# Nanobody mutations against a Serratia DUF4440 domain-containing protein

Target: MLTVGYKKVIVMLLFTVMGSAHAVEELNSTRSGFGQAMAARDVEGIAQFFDEEGILVKQDGSLAKGRTEVKEGFREILADKNRRVRSVPDSSTTVQNGDIILRSGRWQLIDINGKVHEEWFASEVFRKNAQGKWVYLIDSPYNKLPN

Starting nanobody: EVQLVESGGGLVQPGGSLRLSCAASGRTSDNYMMAWFRQAPGQEREFVAGILVRLGVTLYADSVRGRFTNSRDNSKNTLYLQMNSLRAEDTAVYYCAAMPLELLGGLTRPENYAYWGQGTLVTVSS

Here is the predicted structure of the unmutated complex.
Amino acid sequence: MLTVGYKKVIVMLLFTVMGSAHAVEELNSTRSGFGQAMAARDVEGIAQFFDEEGILVKQDGSLAKGRTEVKEGFREILADKNRRVRSVPDSSTTVQNGDIILRSGRWQLIDINGKVHEEWFASEVFRKNAQGKWVYLIDSPYNKLPN
Amino acid sequence: EVQLVESGGGLVQPGGSLRLSCAASGRTSDNYMMAWFRQAPGQEREFVAGILVRLGVTLYADSVRGRFTNSRDNSKNTLYLQMNSLRAEDTAVYYCAAMPLELLGGLTRPENYAYWGQGTLVTVSS
């Protein structure tokens, strides 16, 4: 039987860890669903992971604002069937500020043989919506500035 | 190009309040992350508060959450920082900064902000 003091310490540690794990787990679900939609080349599905006023920063620096423009932006991205990109392991950082999560990490453009040709930072801003789900407010997948 | 001018700094007693203003001019739009940073003597500039202008989304450093409120008057293209319950530790030069969304990077890192004001001094002293 655990003592009251020991139980309080365990509960507080589990609550803190569970609170952090809940935010990360919920964000991972969004990013996993987004990744699956990207792999399926499902532009309509991709847009559902964005806030209605979400923003995609396009490679030329122009902004796709709102789901309609975001869909067109992803249609352009997906038109290049030979483009291969990957995330760099252990390069991402995630910062939560209330109902906002900021995430960034390194990405690489690789050829079919795995040779790296470019590397950049991708920056992502998420907000928890009214349904309790994390959605993209801003996706900046070609950001050149160090995070 | 965006030009930023801060005002509203001054001397205030602990527990007091101040409201800082940052007037933006030049090539202005709602496609910016705007932020307040502060720098105490001998310290690096630290993020205080920010706003994603188009979306009205605000962010705060933990040290100021609940005491400071960031807001914007779109008609005047002016960013405000309402600072309440001021402490000696809040003494610093306060800077307004802007980051174009096309260059969006880490929001709390000063090196990611392209445009800066000249700063306004806030002194909290009894």

The site lay mainly on target strands bearing Leu63, Ile100, Leu102, Leu137 and Ile138, beside a loop carrying Asn143 and Asn147. The binder engaged it chiefly through CDR2 and CDR3. Numbering was sequential along each chain.

Nothing was measured: all structures and binding effects were computed. Each variant was built on, and compared with, the best design so far, the incumbent.

## Leucine 55 to histidine, leucine 104 to isoleucine

Binder Leu55 (CDR2) touched target Leu137. Leu104 (CDR3) lay against target Ser123, Ile138 and Ser140. The modeled pair appeared to impair binding. No reliable pose emerged; added polarity or altered branching may have spoiled the fit.

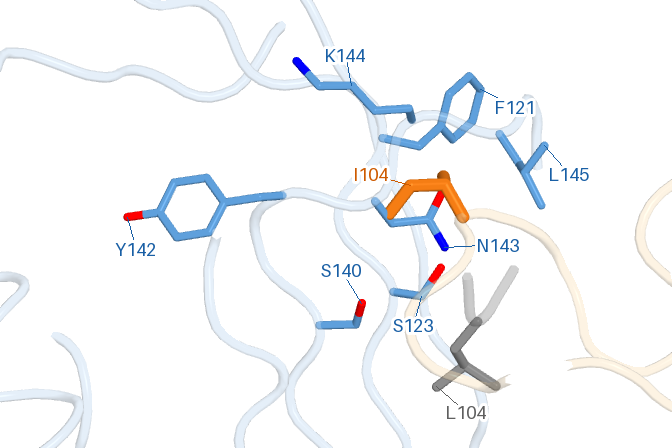
Leucine 104 to isoleucine, overlaid on the earlier pose near target Ser123 and Ser140 (old side chain gray, new orange, target blue). Each close-up shows one of several predicted models, with close polar atoms joined by dashes; the discussion ignores those that don't recur across predictions.

## Leucine 59 to isoleucine, glycine 106 to asparagine

Binder Leu59 (CDR2) contacted target Asn97 and Ile100, and the Gly106 backbone (CDR3) hydrogen-bonded to target Asn147. Given both mutations, the model expected improved binding, and both were carried forward. Ile59 also reached target Leu102, while Asn106 only grazed target Thr93 and Ser123. Binder Arg65 lost its hydrogen bond to target Asn97. Added hydrophobic packing may have helped, but neither mutation was isolated.

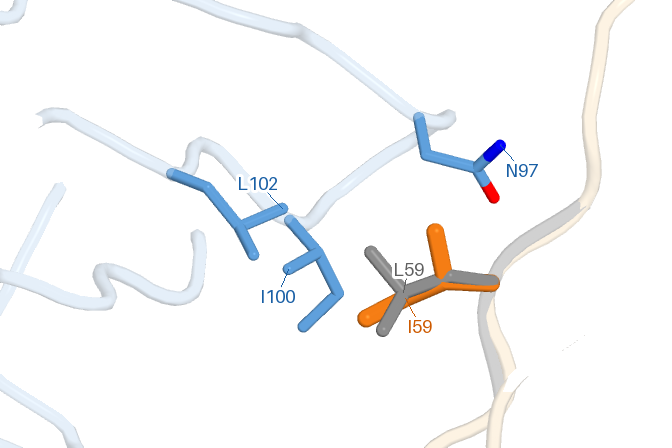
Leucine 59 to isoleucine, overlaid near target Asn97, Ile100 and Leu102.

## Threonine 58 to asparagine

Binder Thr58 (CDR2) brushed target Asn97. The variant was predicted to be about on par with the incumbent, which stayed. Asn58 was equally peripheral, probably explaining the tolerance.

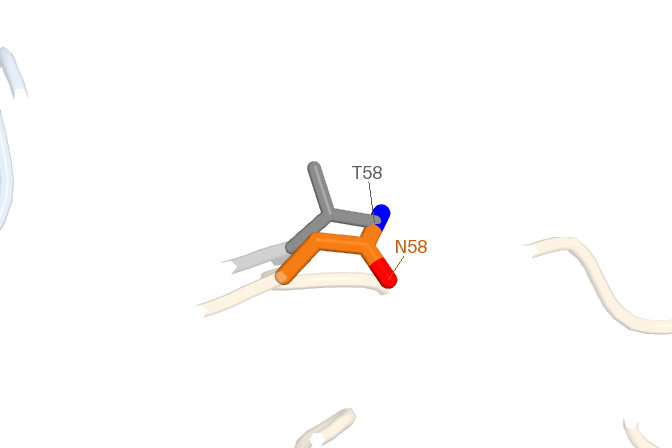
Threonine 58 to asparagine, with no target residue close enough to draw.

## Leucine 103 to tyrosine, leucine 107 to aspartate

In CDR3, Leu103 skimmed target Asn143 and Leu107 rested on target Leu102. With these mutations, the modeled binder held far less firmly. Its placement was uncertain, but a charge facing target Leu102 was one plausible cost.

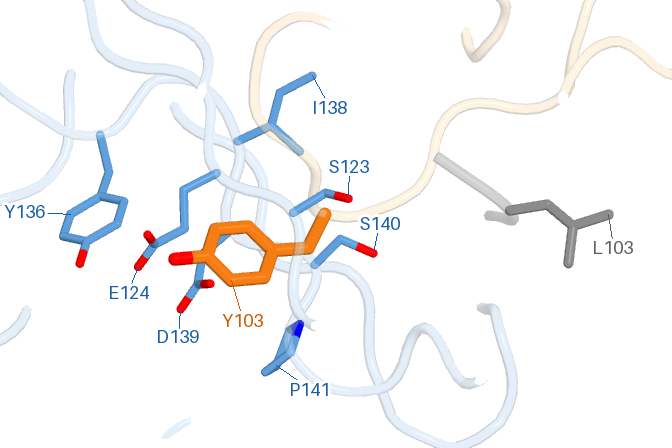
Leucine 103 to tyrosine, overlaid on the earlier pose near target Ile138 and Ser140.

## Leucine 104 to glutamate, arginine 109 to asparagine

Besides its packing, binder Leu104 made backbone hydrogen bonds to target Ser123 and Asn143. Arg109 (CDR3) had no stable contact. Predicted affinity decreased sharply. No dependable pose resulted, possibly because burying a carboxylate beside target Ile138 was costly.

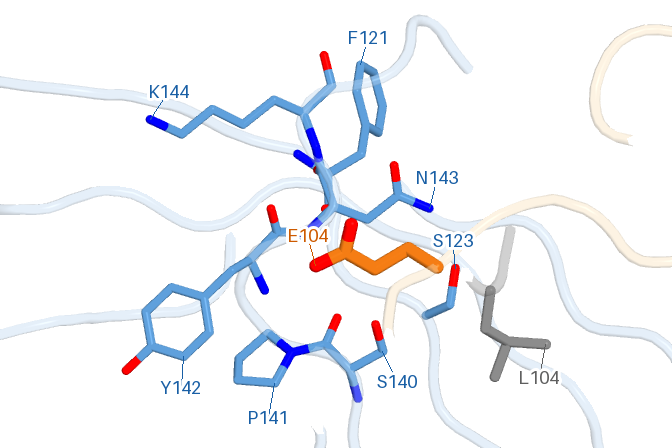
Leucine 104 to glutamate, overlaid on the earlier pose near target Ser123 and Ser140.

## Leucine 101 to arginine, glycine 105 to arginine

In CDR3, Leu101 sat against target Leu63 and Ile138, and Gly105 grazed target Ser123 and Asn143. The modeled pair appeared to impair binding severely. The pose was unresolved; arginine may have been ill suited to Leu101's hydrophobic partners.

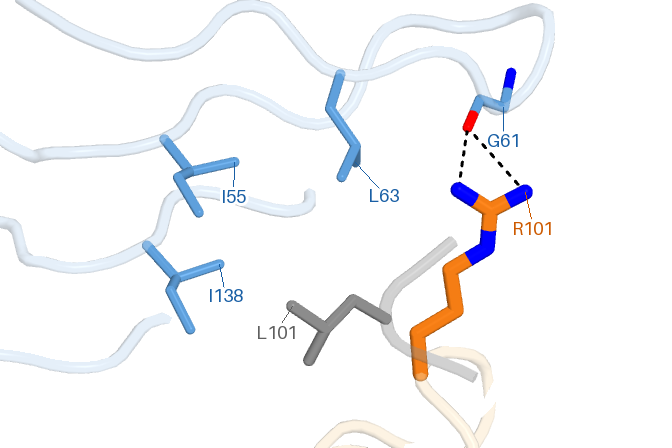
Leucine 101 to arginine near target Leu63 and Ile138.

## Leucine 55 to phenylalanine, asparagine 106 to glycine

Binder Leu55 touched target Glu53 and Leu137, while Asn106 made only glancing contacts. The model expected much improved binding, and this variant became the incumbent. In a shifted pose, Phe55 additionally covered target Gly54, Ile55 and Ile138, and its backbone hydrogen-bonded to target Arg127. Binder Arg54 gained a hydrogen bond to the target Glu53 backbone. The ring probably filled the hydrophobic patch better, although the restored Gly106, skimming target Pro146 and Asn147, may have contributed.

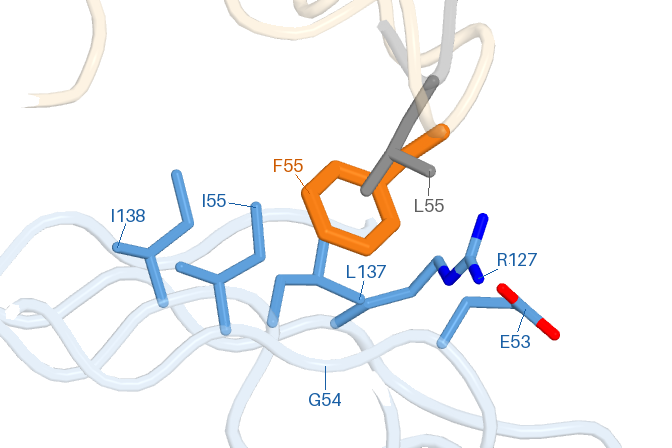
Leucine 55 to phenylalanine near target Ile55, Leu137 and Ile138.

## Glycine 105 to arginine

Binder Gly105 lightly touched target Asn143 and Asn147. The variant was predicted to bind far more tightly and replaced the incumbent. Arg105 lay along target Asn143 and Leu145 and hydrogen-bonded to the Pro146 backbone, apparently using its length and polar tip to grip this loop. This pointed to Arg101 as the liability in the earlier double-arginine variant, though the background differed.

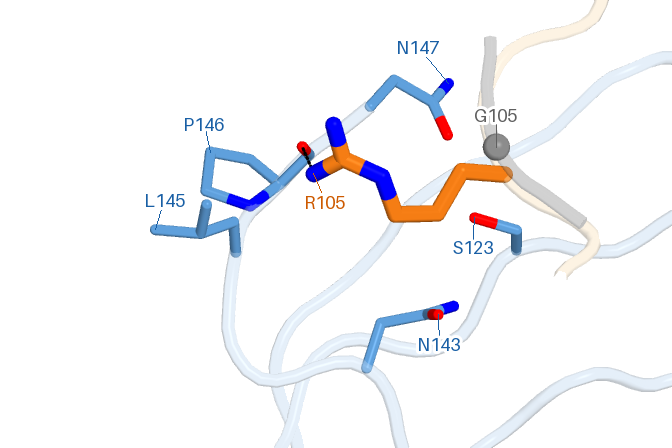
Glycine 105 to arginine near target Asn143, Leu145 and Pro146.

## Isoleucine 59 to histidine

Binder Ile59 contacted target Asn97 and Ile100. With histidine, the modeled binder held much less firmly. His59 kept only Asn97, suggesting that Ile100 needed an aliphatic partner.

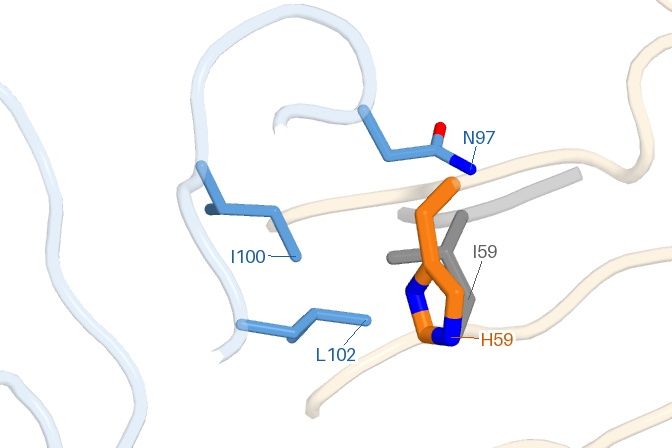
Isoleucine 59 to histidine near target Asn97 and Ile100.

## Glycine 106 to arginine, leucine 107 to phenylalanine

Binder Gly106 hydrogen-bonded to target Asn147, and Leu107 met target Leu102. Predicted affinity decreased. Both replacements touched the same partners, but the hydrogen bond disappeared and binder Leu101 and Leu104 lost contacts. The added bulk may have displaced CDR3.

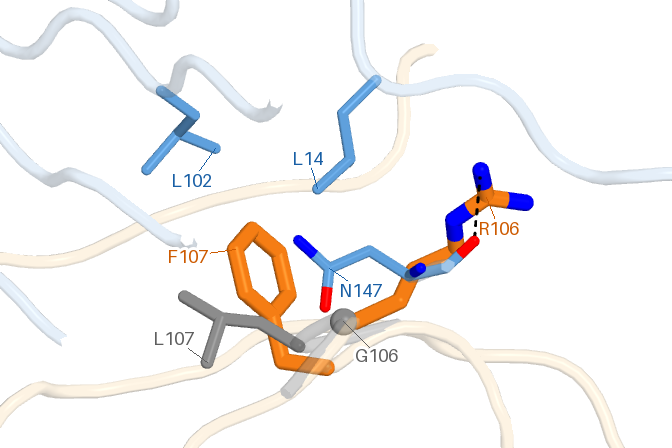
Glycine 106 to arginine and leucine 107 to phenylalanine, overlaid near target Leu102 and Asn147.

## Leucine 104 to valine, arginine 109 to lysine

Binder Leu104 lay against target Ser123, Ile138 and Ser140, and Arg109 now hydrogen-bonded to the target Asn147 backbone. The modeled pair appeared to weaken binding greatly. Val104 retained only a backbone hydrogen bond to target Asn143, and Lys109 found no lasting partner. Both may have lacked sufficient reach.

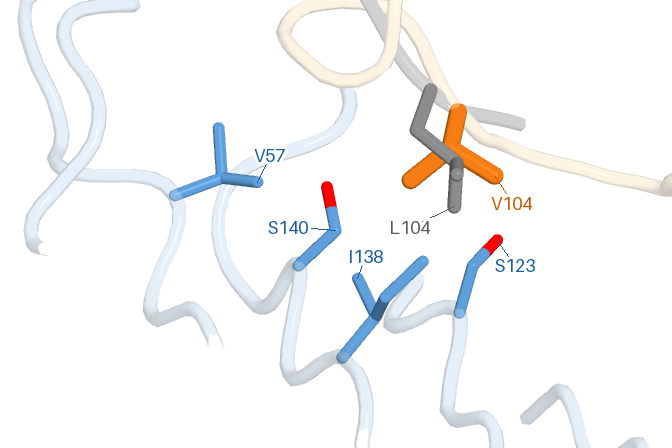
Leucine 104 to valine near target Ser123, Ile138 and Ser140.

## Leucine 104 to histidine, arginine 105 to serine

Binder Leu104 and Arg105 together spanned target Ile138, Ser140 and the loop from Asn143 to Pro146. Given these mutations, the model expected greatly diminished binding. In a different pose, both new residues merely brushed target Leu102, suggesting that CDR3 had lost its anchor.

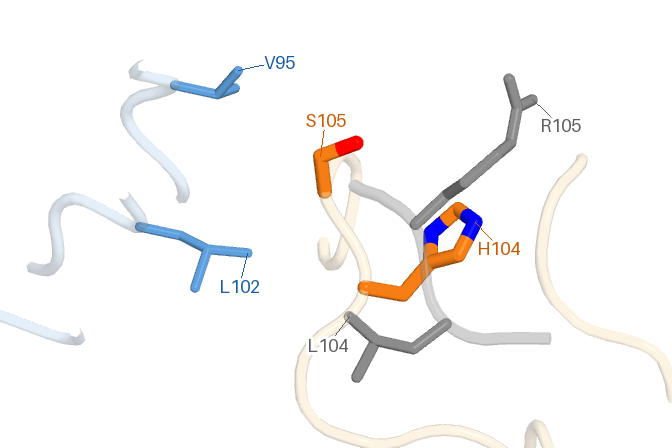
Leucine 104 to histidine and arginine 105 to serine, overlaid near target Val95 and Leu102.

## Glutamate 102 to phenylalanine, arginine 105 to leucine

Binder Glu102 (CDR3) touched target Gly61 and Leu63, while Arg105 held target Asn143, Leu145 and Pro146. The variant was predicted to be looser than the incumbent. Phe102 made only marginal contacts, and Leu105 moved to target Phe121 and Ser123. Losing the loop contacts may have outweighed gains elsewhere, including a salt bridge from binder Asp30 to target Lys65.

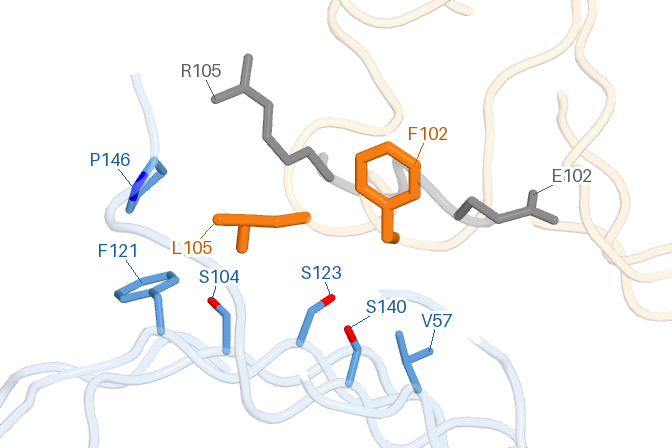
Glutamate 102 to phenylalanine and arginine 105 to leucine near target Val57, Phe121 and Ser123.

## Phenylalanine 55 to valine

Binder Phe55 covered target Glu53, Gly54, Ile55, Leu137 and Ile138. With valine, the modeled binder held far less firmly. Val55 reached only Glu53 and Leu137, and this single mutation supported the need for a large hydrophobic side chain.

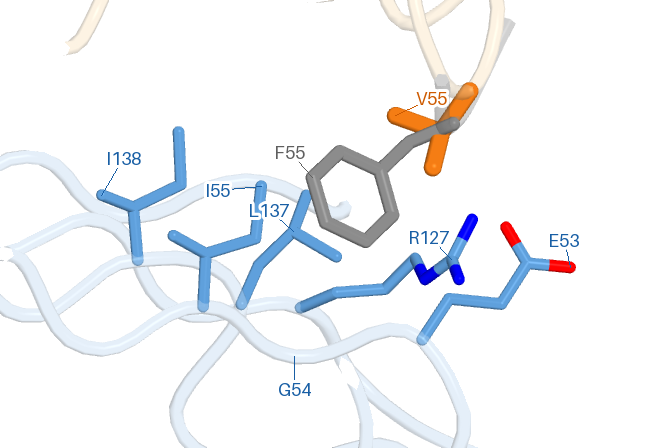
Phenylalanine 55 to valine near target Ile55, Leu137 and Ile138.

## Arginine 54 to alanine, leucine 101 to methionine

Binder Arg54 (CDR2) formed a salt bridge with target Glu53, despite lying near the like-charged Lys65. Leu101 contacted target Leu63 and Ile138. Predicted affinity decreased sharply. Ala54 made no stable contact, and Met101 exchanged target Leu63 for Ile55. Losing the salt bridge plausibly mattered, but the effects were not separated.

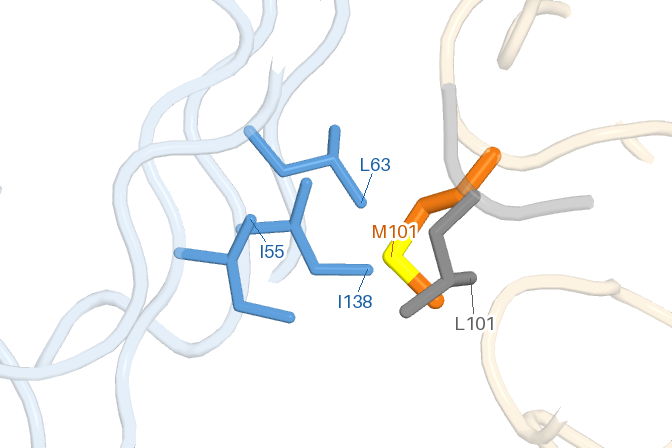
Leucine 101 to methionine near target Ile55, Leu63 and Ile138.

## The overall best design

Final nanobody: EVQLVESGGGLVQPGGSLRLSCAASGRTSDNYMMAWFRQAPGQEREFVAGILVRFGVTIYADSVRGRFTNSRDNSKNTLYLQMNSLRAEDTAVYYCAAMPLELLRGLTRPENYAYWGQGTLVTVSS

This design carried leucine 55 to phenylalanine, leucine 59 to isoleucine and glycine 105 to arginine. It was predicted to bind far better than the start, through a confidently modeled interface.

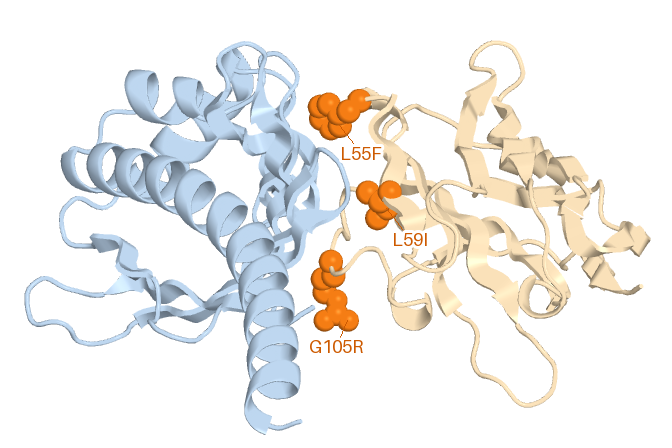
The final complex, target pale blue and binder pale orange, with mutated side chains as orange spheres.

## What the predictions favored

The predictions favored hydrophobic cover of the target's strands: binder Phe55 over target Ile55, Leu137 and Ile138, and an aliphatic residue at binder 59 against target Ile100. They also favored long, polar reach from binder Arg105 to the target loop around Pro146.

Paired mutations gave less direct support for retaining binder leucines 101, 104 and 107 on the strands, Arg54 beside target Glu53, and Gly106 and Arg109 beside target Asn147. Every variant that replaced Leu104 fared worse. The changes to avoid were a small side chain at binder 55, histidine at 59 and, more tentatively, charges in place of those CDR3 leucines or added bulk at 106 and 107.